# Shaping a minibinder against a MoaD/ThiS family protein

A phenylalanine sits on a strand of the target, a MoaD/ThiS family protein from Chloroflexota, in a site that also includes aliphatic side chains, histidines and charged residues. The binder facing it was a helical miniprotein of 93 residues.

Target sequence: MNIHLRLHGRLRDKLPAVQKGRVVLVLPEGATAAEVLAAVGLQDEYVLLAINEEHESELSQALQEGDSVEVFLPSAGG

Starting binder sequence: SLRQRILRKEAKKIMRKLLKVLEEYQNKKIGDKEANKKLSKLGDELEEVAHEMEGKDKEDVGQVVFFALMAARFKKGKKEYVKTAIKLIEKLL

Co-folded model of the target and the binder:
């Protein structure tokens, strides 16, 4: 199952600069948003997720082939 | 540095475009779908510029990117994200 991950802000530093925060993850069928975060070392971070451009995402949400997952750090107030 | 001055000018150009879209949305001249599309495009462009910036400028422009993209992605709190983005841009222009 191919998942299109996009990291925003300083999270982009986890990937080579040329990738501009984007990577395609290959995960087992039925993988969750929590497993996506674990795959890139974010399992212990407080983050905001948008799946297919929607906020109503949960870490336990099962993903589908071709889903887009965007990860943001919450604003720290400046 | 000359590069950072160039990046600031590029950021301001994009922020002026963002401000127009945000104000059009706030004034109900465009709907959610059109606003989301335009904010996403301009937010993505500004993020690329912000990534190359340094220091306080990077932080300030990065906050504009954050609130513009949050406005484009999330229904809940969208009006407040728009309002905050406008305030941030006006401070930086």
């Amino acid at each position: 199952m191919n998942i299109h991950l996009r990291l925003h802000g300083r999270l982009r530093d986890k990937l080579p600069a040329v990738q501009k925060g984007r990577v395609v993850l290959v995960l087992p069928e039925g993988a969750t948003a929590a497993e996506v975060l674990a795959a890139v070392g974010l399992q212990d971070e407080y983050v905001l997720l948008a799946i297919n451009e929607e906020h109503e995402s949960e870490l336990s949400q099962a993903l589908q082939e071709g889903d887009s997952v965007e990860v943001f750090l919450p604003s720290a107030g400046g | 540095s000359l590069r950072q001055r160039i990046l600031r000018k590029e950021a301001k150009k994009i922020m002026r475009k963002l401000l127009k879209v945000l104000e059009e949305y706030q004034n109900k001249k465009i709907g959610d779908k059109e606003a989301n599309k335009k904010l996403s495009k301009l937010g993505d462009e500004l993020e690329e510029v912000a990534h190359e910036m340094e220091g306080k400028d990077k932080e300030d422009v990065g906050q504009v990117v954050f609130f513009a993209l949050m406005a484009a992605r999330f229904k809940k709190g969208k009006k407040e994200y728009v309002k905050t983005a406008i305030k941030l841009i006006e401070k930086l222009l």

All structures and outcomes here were computed rather than measured, and real binding may differ. Each mutant was built on and compared with the working design, the best binder up to that point. Residues belong to the binder unless marked as the target's.

At the start, D44, E47 and E48 on helix 2 formed salt bridges with target arginines. L69 and M70 on helix 3 covered the phenylalanine, target F72, while F74 in the following loop lay against target A50 and H55.

## Helices 2 and 3

Q63S/R73K appeared to have no real effect on predicted binding. On helix 3, serine gave up the hydrogen bond to target S75. Lysine kept the salt bridge to target E70 but left target A50 and E53. The starting design was retained.

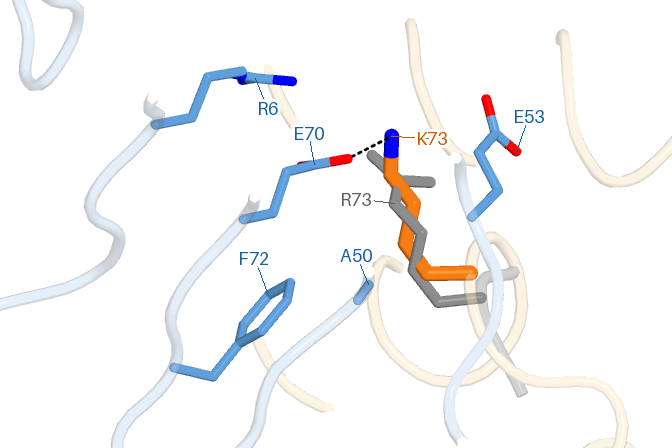
R73K beside target R6, A50, E53 and E70, with the old side chain gray, the new one orange and target residues blue. Throughout, dashed lines are the polar contacts of just the one model drawn; some don't hold up in repeat predictions, and the text doesn't count them.

Carrying H51D/F66Q/F67K, the binder formed a far stronger predicted interaction. H51 on helix 2 had rested against target R12, whereas aspartate formed a salt bridge with it and touched target K20, which also paired with E52. On helix 3, Q66 gave up the phenylalanine's packing on target P74 and S75, and position 67 still only grazed target S75.

Better charge pairing plausibly outweighed the accompanying loss of E47's hydrogen bonds and E48's salt bridge, although no substitution was tested alone. This mutant became the working design.

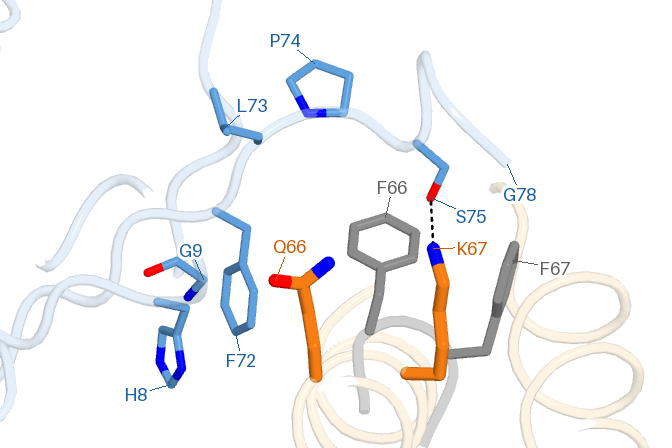
F66Q/F67K near target H8, G9, F72, P74 and S75.

## The acidic face and the loop after helix 3

D44E/R73Y/F74L was a probable large impairment. D44 had paired with target R6 and R73 with target E70, while F74 had spread across target L48, L49, A50, H55 and F72. The mutant could not be placed reliably on the target, so its new contacts were unknown.

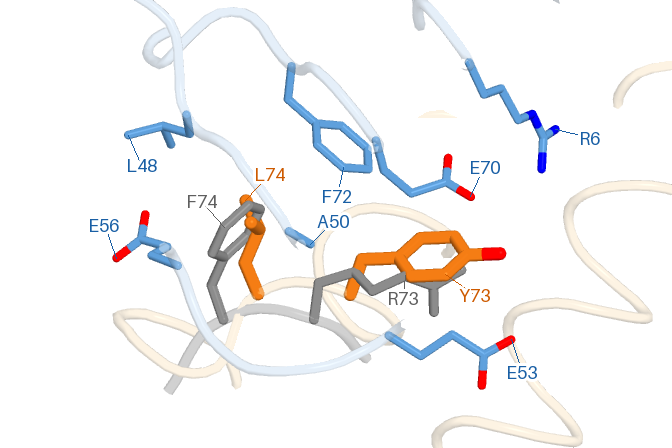
R73Y/F74L with target L48, A50, E53, E70 and F72.

With E47Q/M70L/A72M, computed affinity fell far below that of the working design. No dependable complex emerged. E47 had bridged target R6, R12 and R22, so removing its charge was a plausible cause. However, M70 on target F72 changed too, as did A72, which had no stable contact.

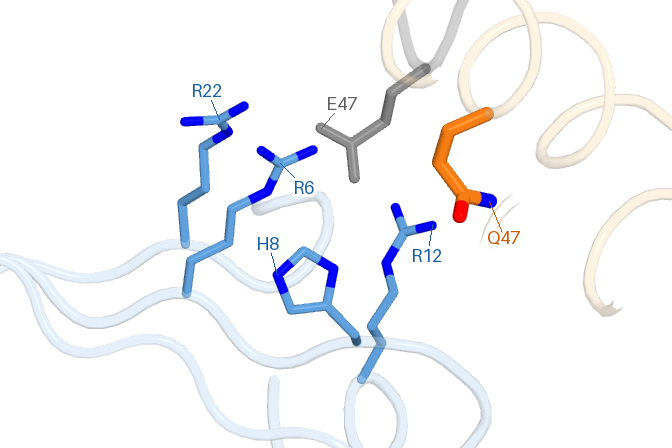
E47Q among target R6, H8, R12 and R22.

Had M70L/F74G been adopted, the target would be expected to be held more weakly. Leucine stayed on target F72 and added target L48, but glycine, having no side chain, only brushed target H55. Uncovering the largely nonpolar patch beneath F74 seemed the likelier cost.

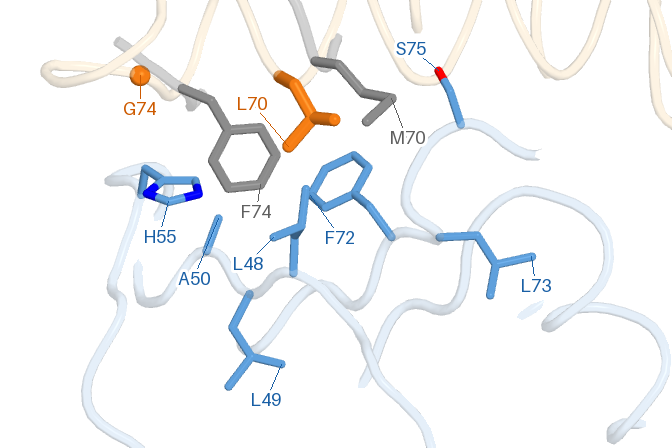
M70L/F74G against target L48, L49, A50, H55 and F72.

E47I/L69Y was likely a setback. Tyrosine kept the contact with target F72, reached target H8 and hydrogen-bonded to target R6. Isoleucine, however, could not replace E47's salt bridges, and E52 parted from target K20. The added packing apparently did not repay the lost charge pairing.

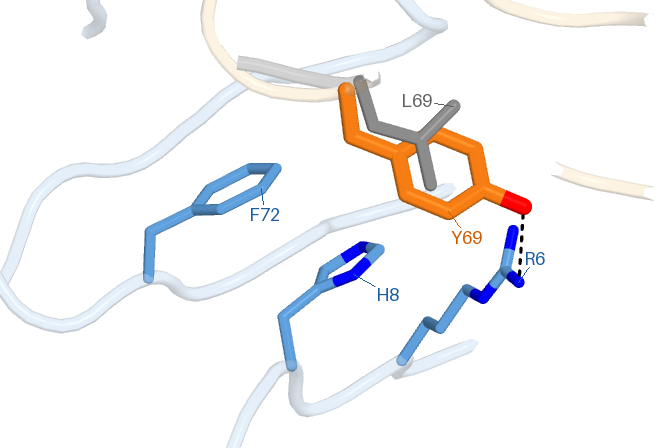
L69Y beside target R6, H8 and F72.

E47D/K67Q/F74M appeared to impair predicted binding severely, leaving no trustworthy bound structure. Aspartate keeps glutamate's charge but is one carbon shorter, so it may have fallen short of the target arginines. That possibility could not be separated from the changes to peripheral K67 and well-packed F74.

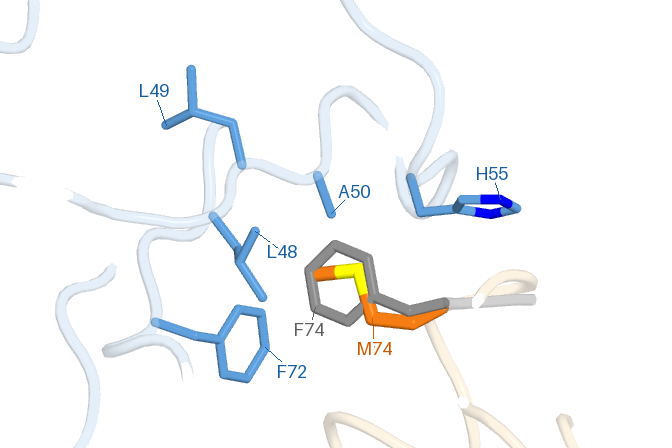
F74M with target L48, L49, A50, H55 and F72.

## Helix 3 between target R12 and F72

Carrying G62L/M70L, the binder made a stronger modelled interaction. G62 had made no stable contact, whereas leucine lay against target R12, whose long side chain offers nonpolar surface as well as charge. L70 remained on target F72, and Q66 gained contact with target H8 and a hydrogen bond to the backbone of target L73. Filling the space at position 62 may have seated the helix better. Both substitutions entered the working design.

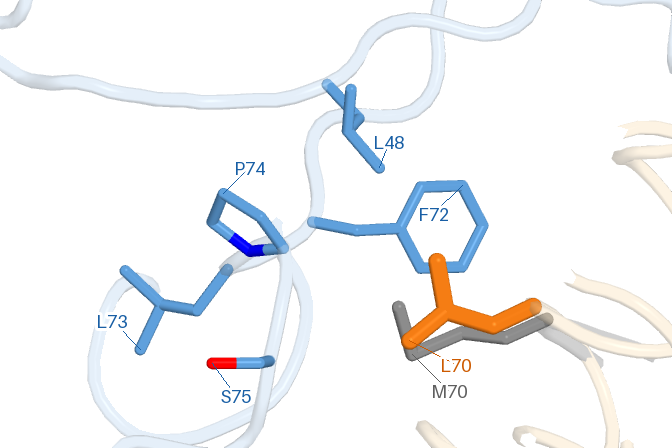
M70L near target L48, F72, L73 and P74.

E52D/L62V/Q63P was a probable impairment. The shorter D52 and V62 no longer reached target K20 and R12, respectively, and proline lost a faint contact with target A76. Proline also tends to distort helices, which might explain why Q66's hydrogen bond to the target backbone disappeared.

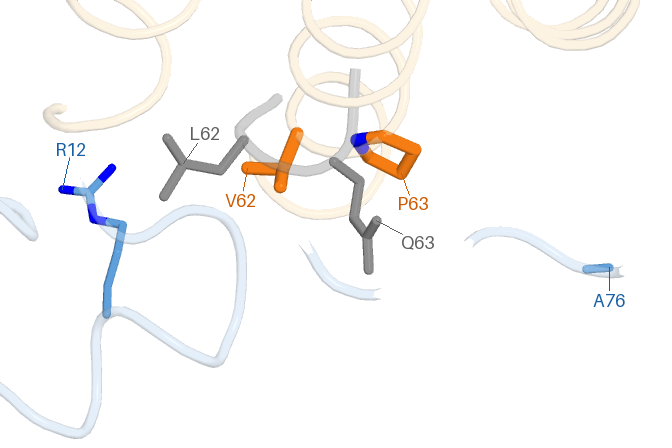
L62V/Q63P with target R12 and A76.

For Q66D/L69F/R73H, predicted affinity dropped sharply. Aspartate lost glutamine's hold on target H8, F72 and L73. Histidine replaced the salt bridge to target E70 with a hydrogen bond and left target A50 and E53. F69 added contact with target H8, seemingly too little to compensate.

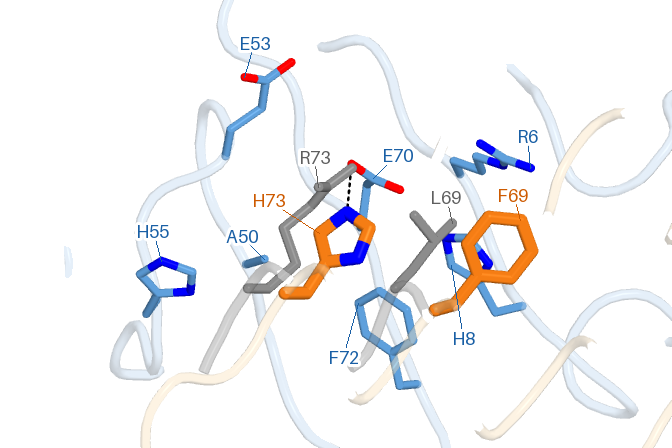
L69F/R73H among target H8, A50, E53, E70 and F72.

## The target's basic cluster and nonpolar patch

Had D51H/L70M/E90K been adopted, the predicted grip would have been far weaker. M70 still covered target F72, and position 90 on helix 4 stayed out of contact. Histidine hydrogen-bonded to the backbone of target G9 but gave up the salt bridge to target R12. E47 also lost its bridges to target R12 and R22, and E52 its bridge to target K20, suggesting that D51 supported a wider charged network.

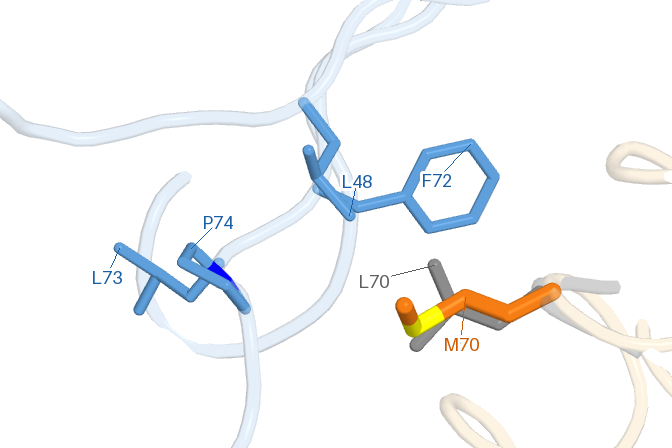
L70M beside target L48, F72, L73 and P74.

D51E/K67R/F74L was likely a major setback. Glutamate preserved the contacts with target R12 and K20, and position 67 shifted from target A76 to target G78. The clearest loss was in the loop, where leucine only skimmed target L48 and H55, perhaps because its branched shape covered the patch poorly.

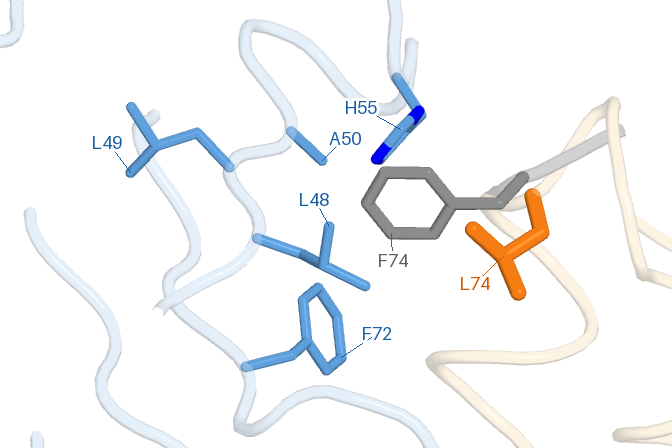
F74L against target L48, L49, H55 and F72.

D44E/L69M/F74M appeared to leave computed binding about the same. E44 reached target R22 as well as target R6, and M69 added target H8. M74 kept only target H55 from phenylalanine's contacts, and E52 lost target K20. Gains and losses may have cancelled, and the working design stayed unchanged.

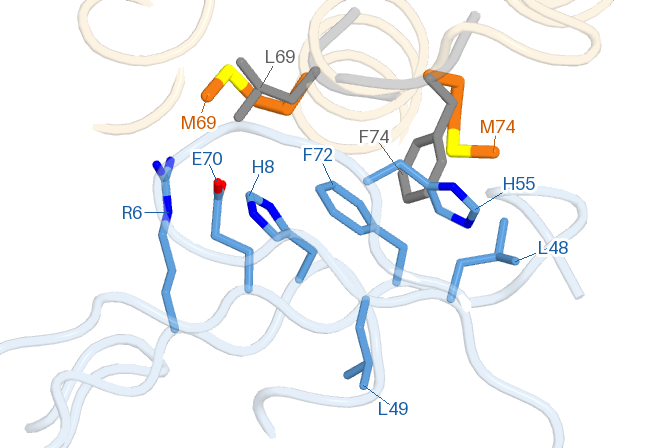
L69M/F74M with target H8, L48, H55 and F72.

Carrying D51S/Q66L/L69Y, the binder formed a far weaker predicted interaction. Serine lost the salt bridge to target R12, from which L62 also withdrew. Leucine at 66 kept contact with target F72, but its side chain could not hydrogen-bond to target L73. Tyrosine again bonded to target R6, apparently without offsetting these losses.

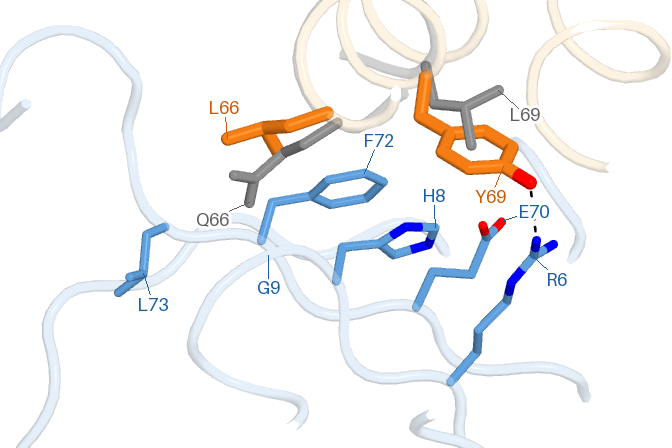
Q66L/L69Y near target R6, H8, F72 and L73.

S40K/R73K/F74Y was a probable severe impairment. K40 on helix 2 turned a faint contact with target E53 into a salt bridge. K73 kept target E70 but left target A50, E53 and F72. Tyrosine traded target H55 and F72 for target E56 and a hydrogen bond to the backbone of target L49. Since R73K had been tolerated earlier, these mixed changes did not readily explain so large a drop.

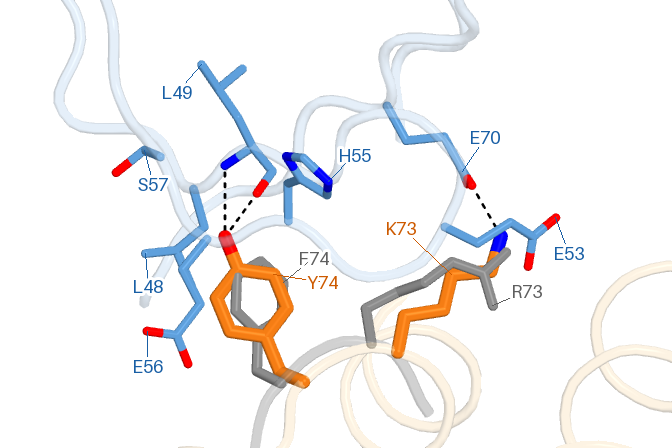
R73K/F74Y among target L49, E53, H55, E56 and E70.

## The target's C-terminal loop

With K67Y/F74M/K76Q, predicted affinity rose above that of the working design. K67 had touched target A76, whereas tyrosine lay against target P74 and hydrogen-bonded to the backbone of target S75. M74 kept target H55 and F72, and loop position 76 made no lasting contact before or after. Aromatic rings pack well against proline, making Y67 a plausible but unproven source of the gain. All three substitutions were carried forward.

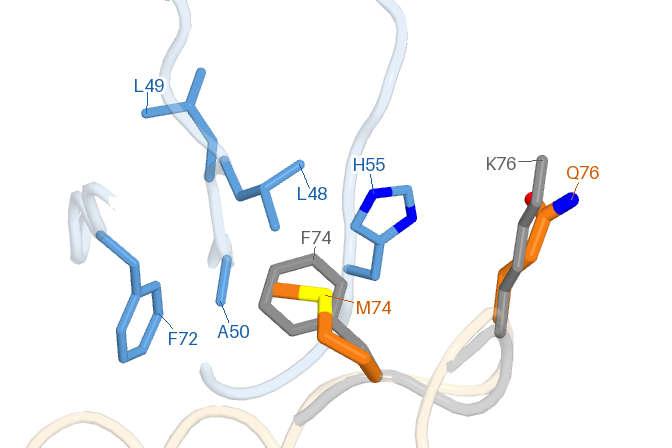
F74M/K76Q with target L48, L49, H55 and F72.

Had E47D/Q66L/Y67K been adopted, the target would be expected to be held far more weakly. No reliable arrangement of the complex was found. The replaced residues had supplied salt bridges to the target arginines and hydrogen bonds to the backbone of target L73 and S75, so several anchors may have failed together.

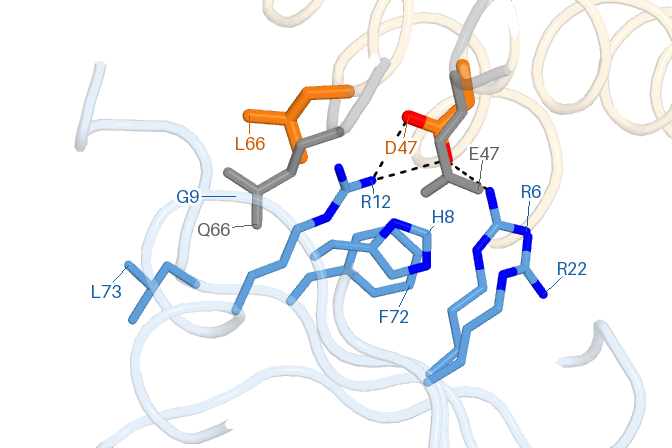
E47D/Q66L near target R6, R12, R22, F72 and L73.

D51Q/Y67Q/L70I was likely a setback. Isoleucine matched leucine's contacts with target L48 and F72, but Q67 lost target P74 and only grazed target S75. Neutral Q51 behaved as histidine had, bonding to the backbone of target G9 while salt bridges to target R12, K20 and R22 disappeared. Either loss could have contributed.

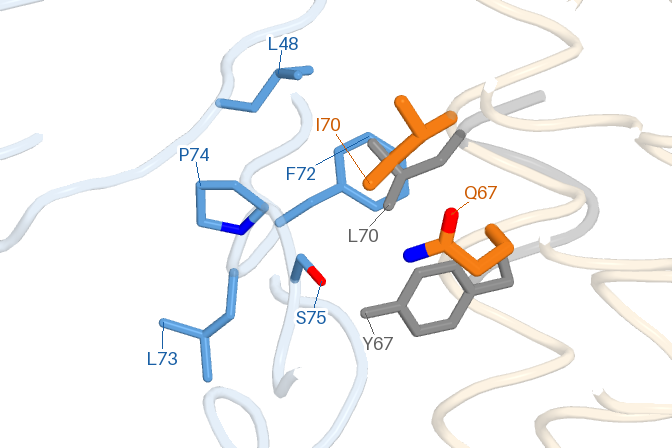
Y67Q/L70I beside target L48, F72, P74 and S75.

L62S/Q66L/Y81E appeared to impair modelled binding greatly. Serine left target R12, leucine lost the hydrogen bond to target L73, and E81 on helix 4 gave up slight contacts with target L48 and P74. Y67 also slipped off target P74 and M74 off target F72. New polar contacts, including a salt bridge from K75 to target E54, apparently could not compensate.

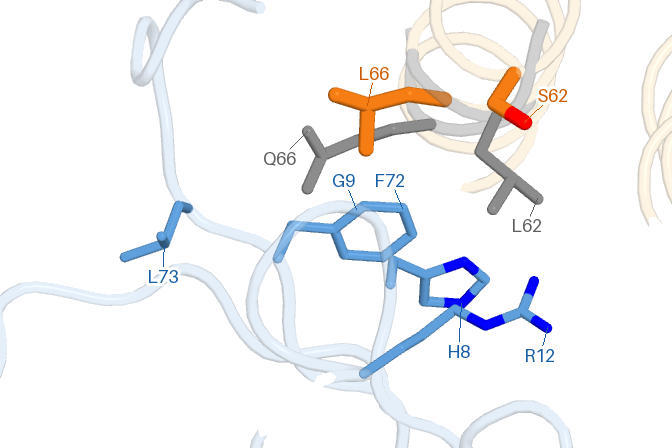
L62S/Q66L with target H8, R12, F72 and L73.

## The whole interface

The best design overall carried H51D/G62L/F66Q/F67Y/M70L/F74M/K76Q. Its interface was modelled with confidence, and its predicted binding was far better than that of the starting design.

Final binder sequence: SLRQRILRKEAKKIMRKLLKVLEEYQNKKIGDKEANKKLSKLGDELEEVADEMEGKDKEDVLQVVQYALLAARMKQGKKEYVKTAIKLIEKLL

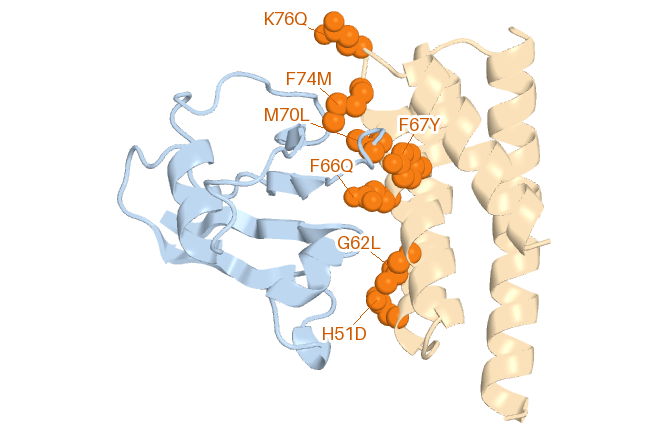
The final complex, with the target pale blue, the binder pale orange and side chains that differ from the start as orange spheres.

Because substitutions always came in groups, the preferences at each position remain inferences. The predictions favored an acidic helix 2 facing target R6, R12, K20 and R22, centred on glutamate at 47 and aspartate at 51 and flanked by acids at 44 and 52. Every mutant that replaced E47 or D51 fared worse, even when the charge was kept.

On helix 3, they favored leucine at 62 against target R12, glutamine at 66 bonding to the target backbone, and tyrosine at 67 against target P74. Around target F72, they favored leucine or methionine at 69 and 70, arginine at 73 paired with target E70, and phenylalanine or methionine at 74.

The choices to avoid were those seen only in mutants with weaker predicted binding: valine or serine at 62, leucine or aspartate at 66, aromatic rings at 69 or 73, and glycine, leucine or tyrosine at 74.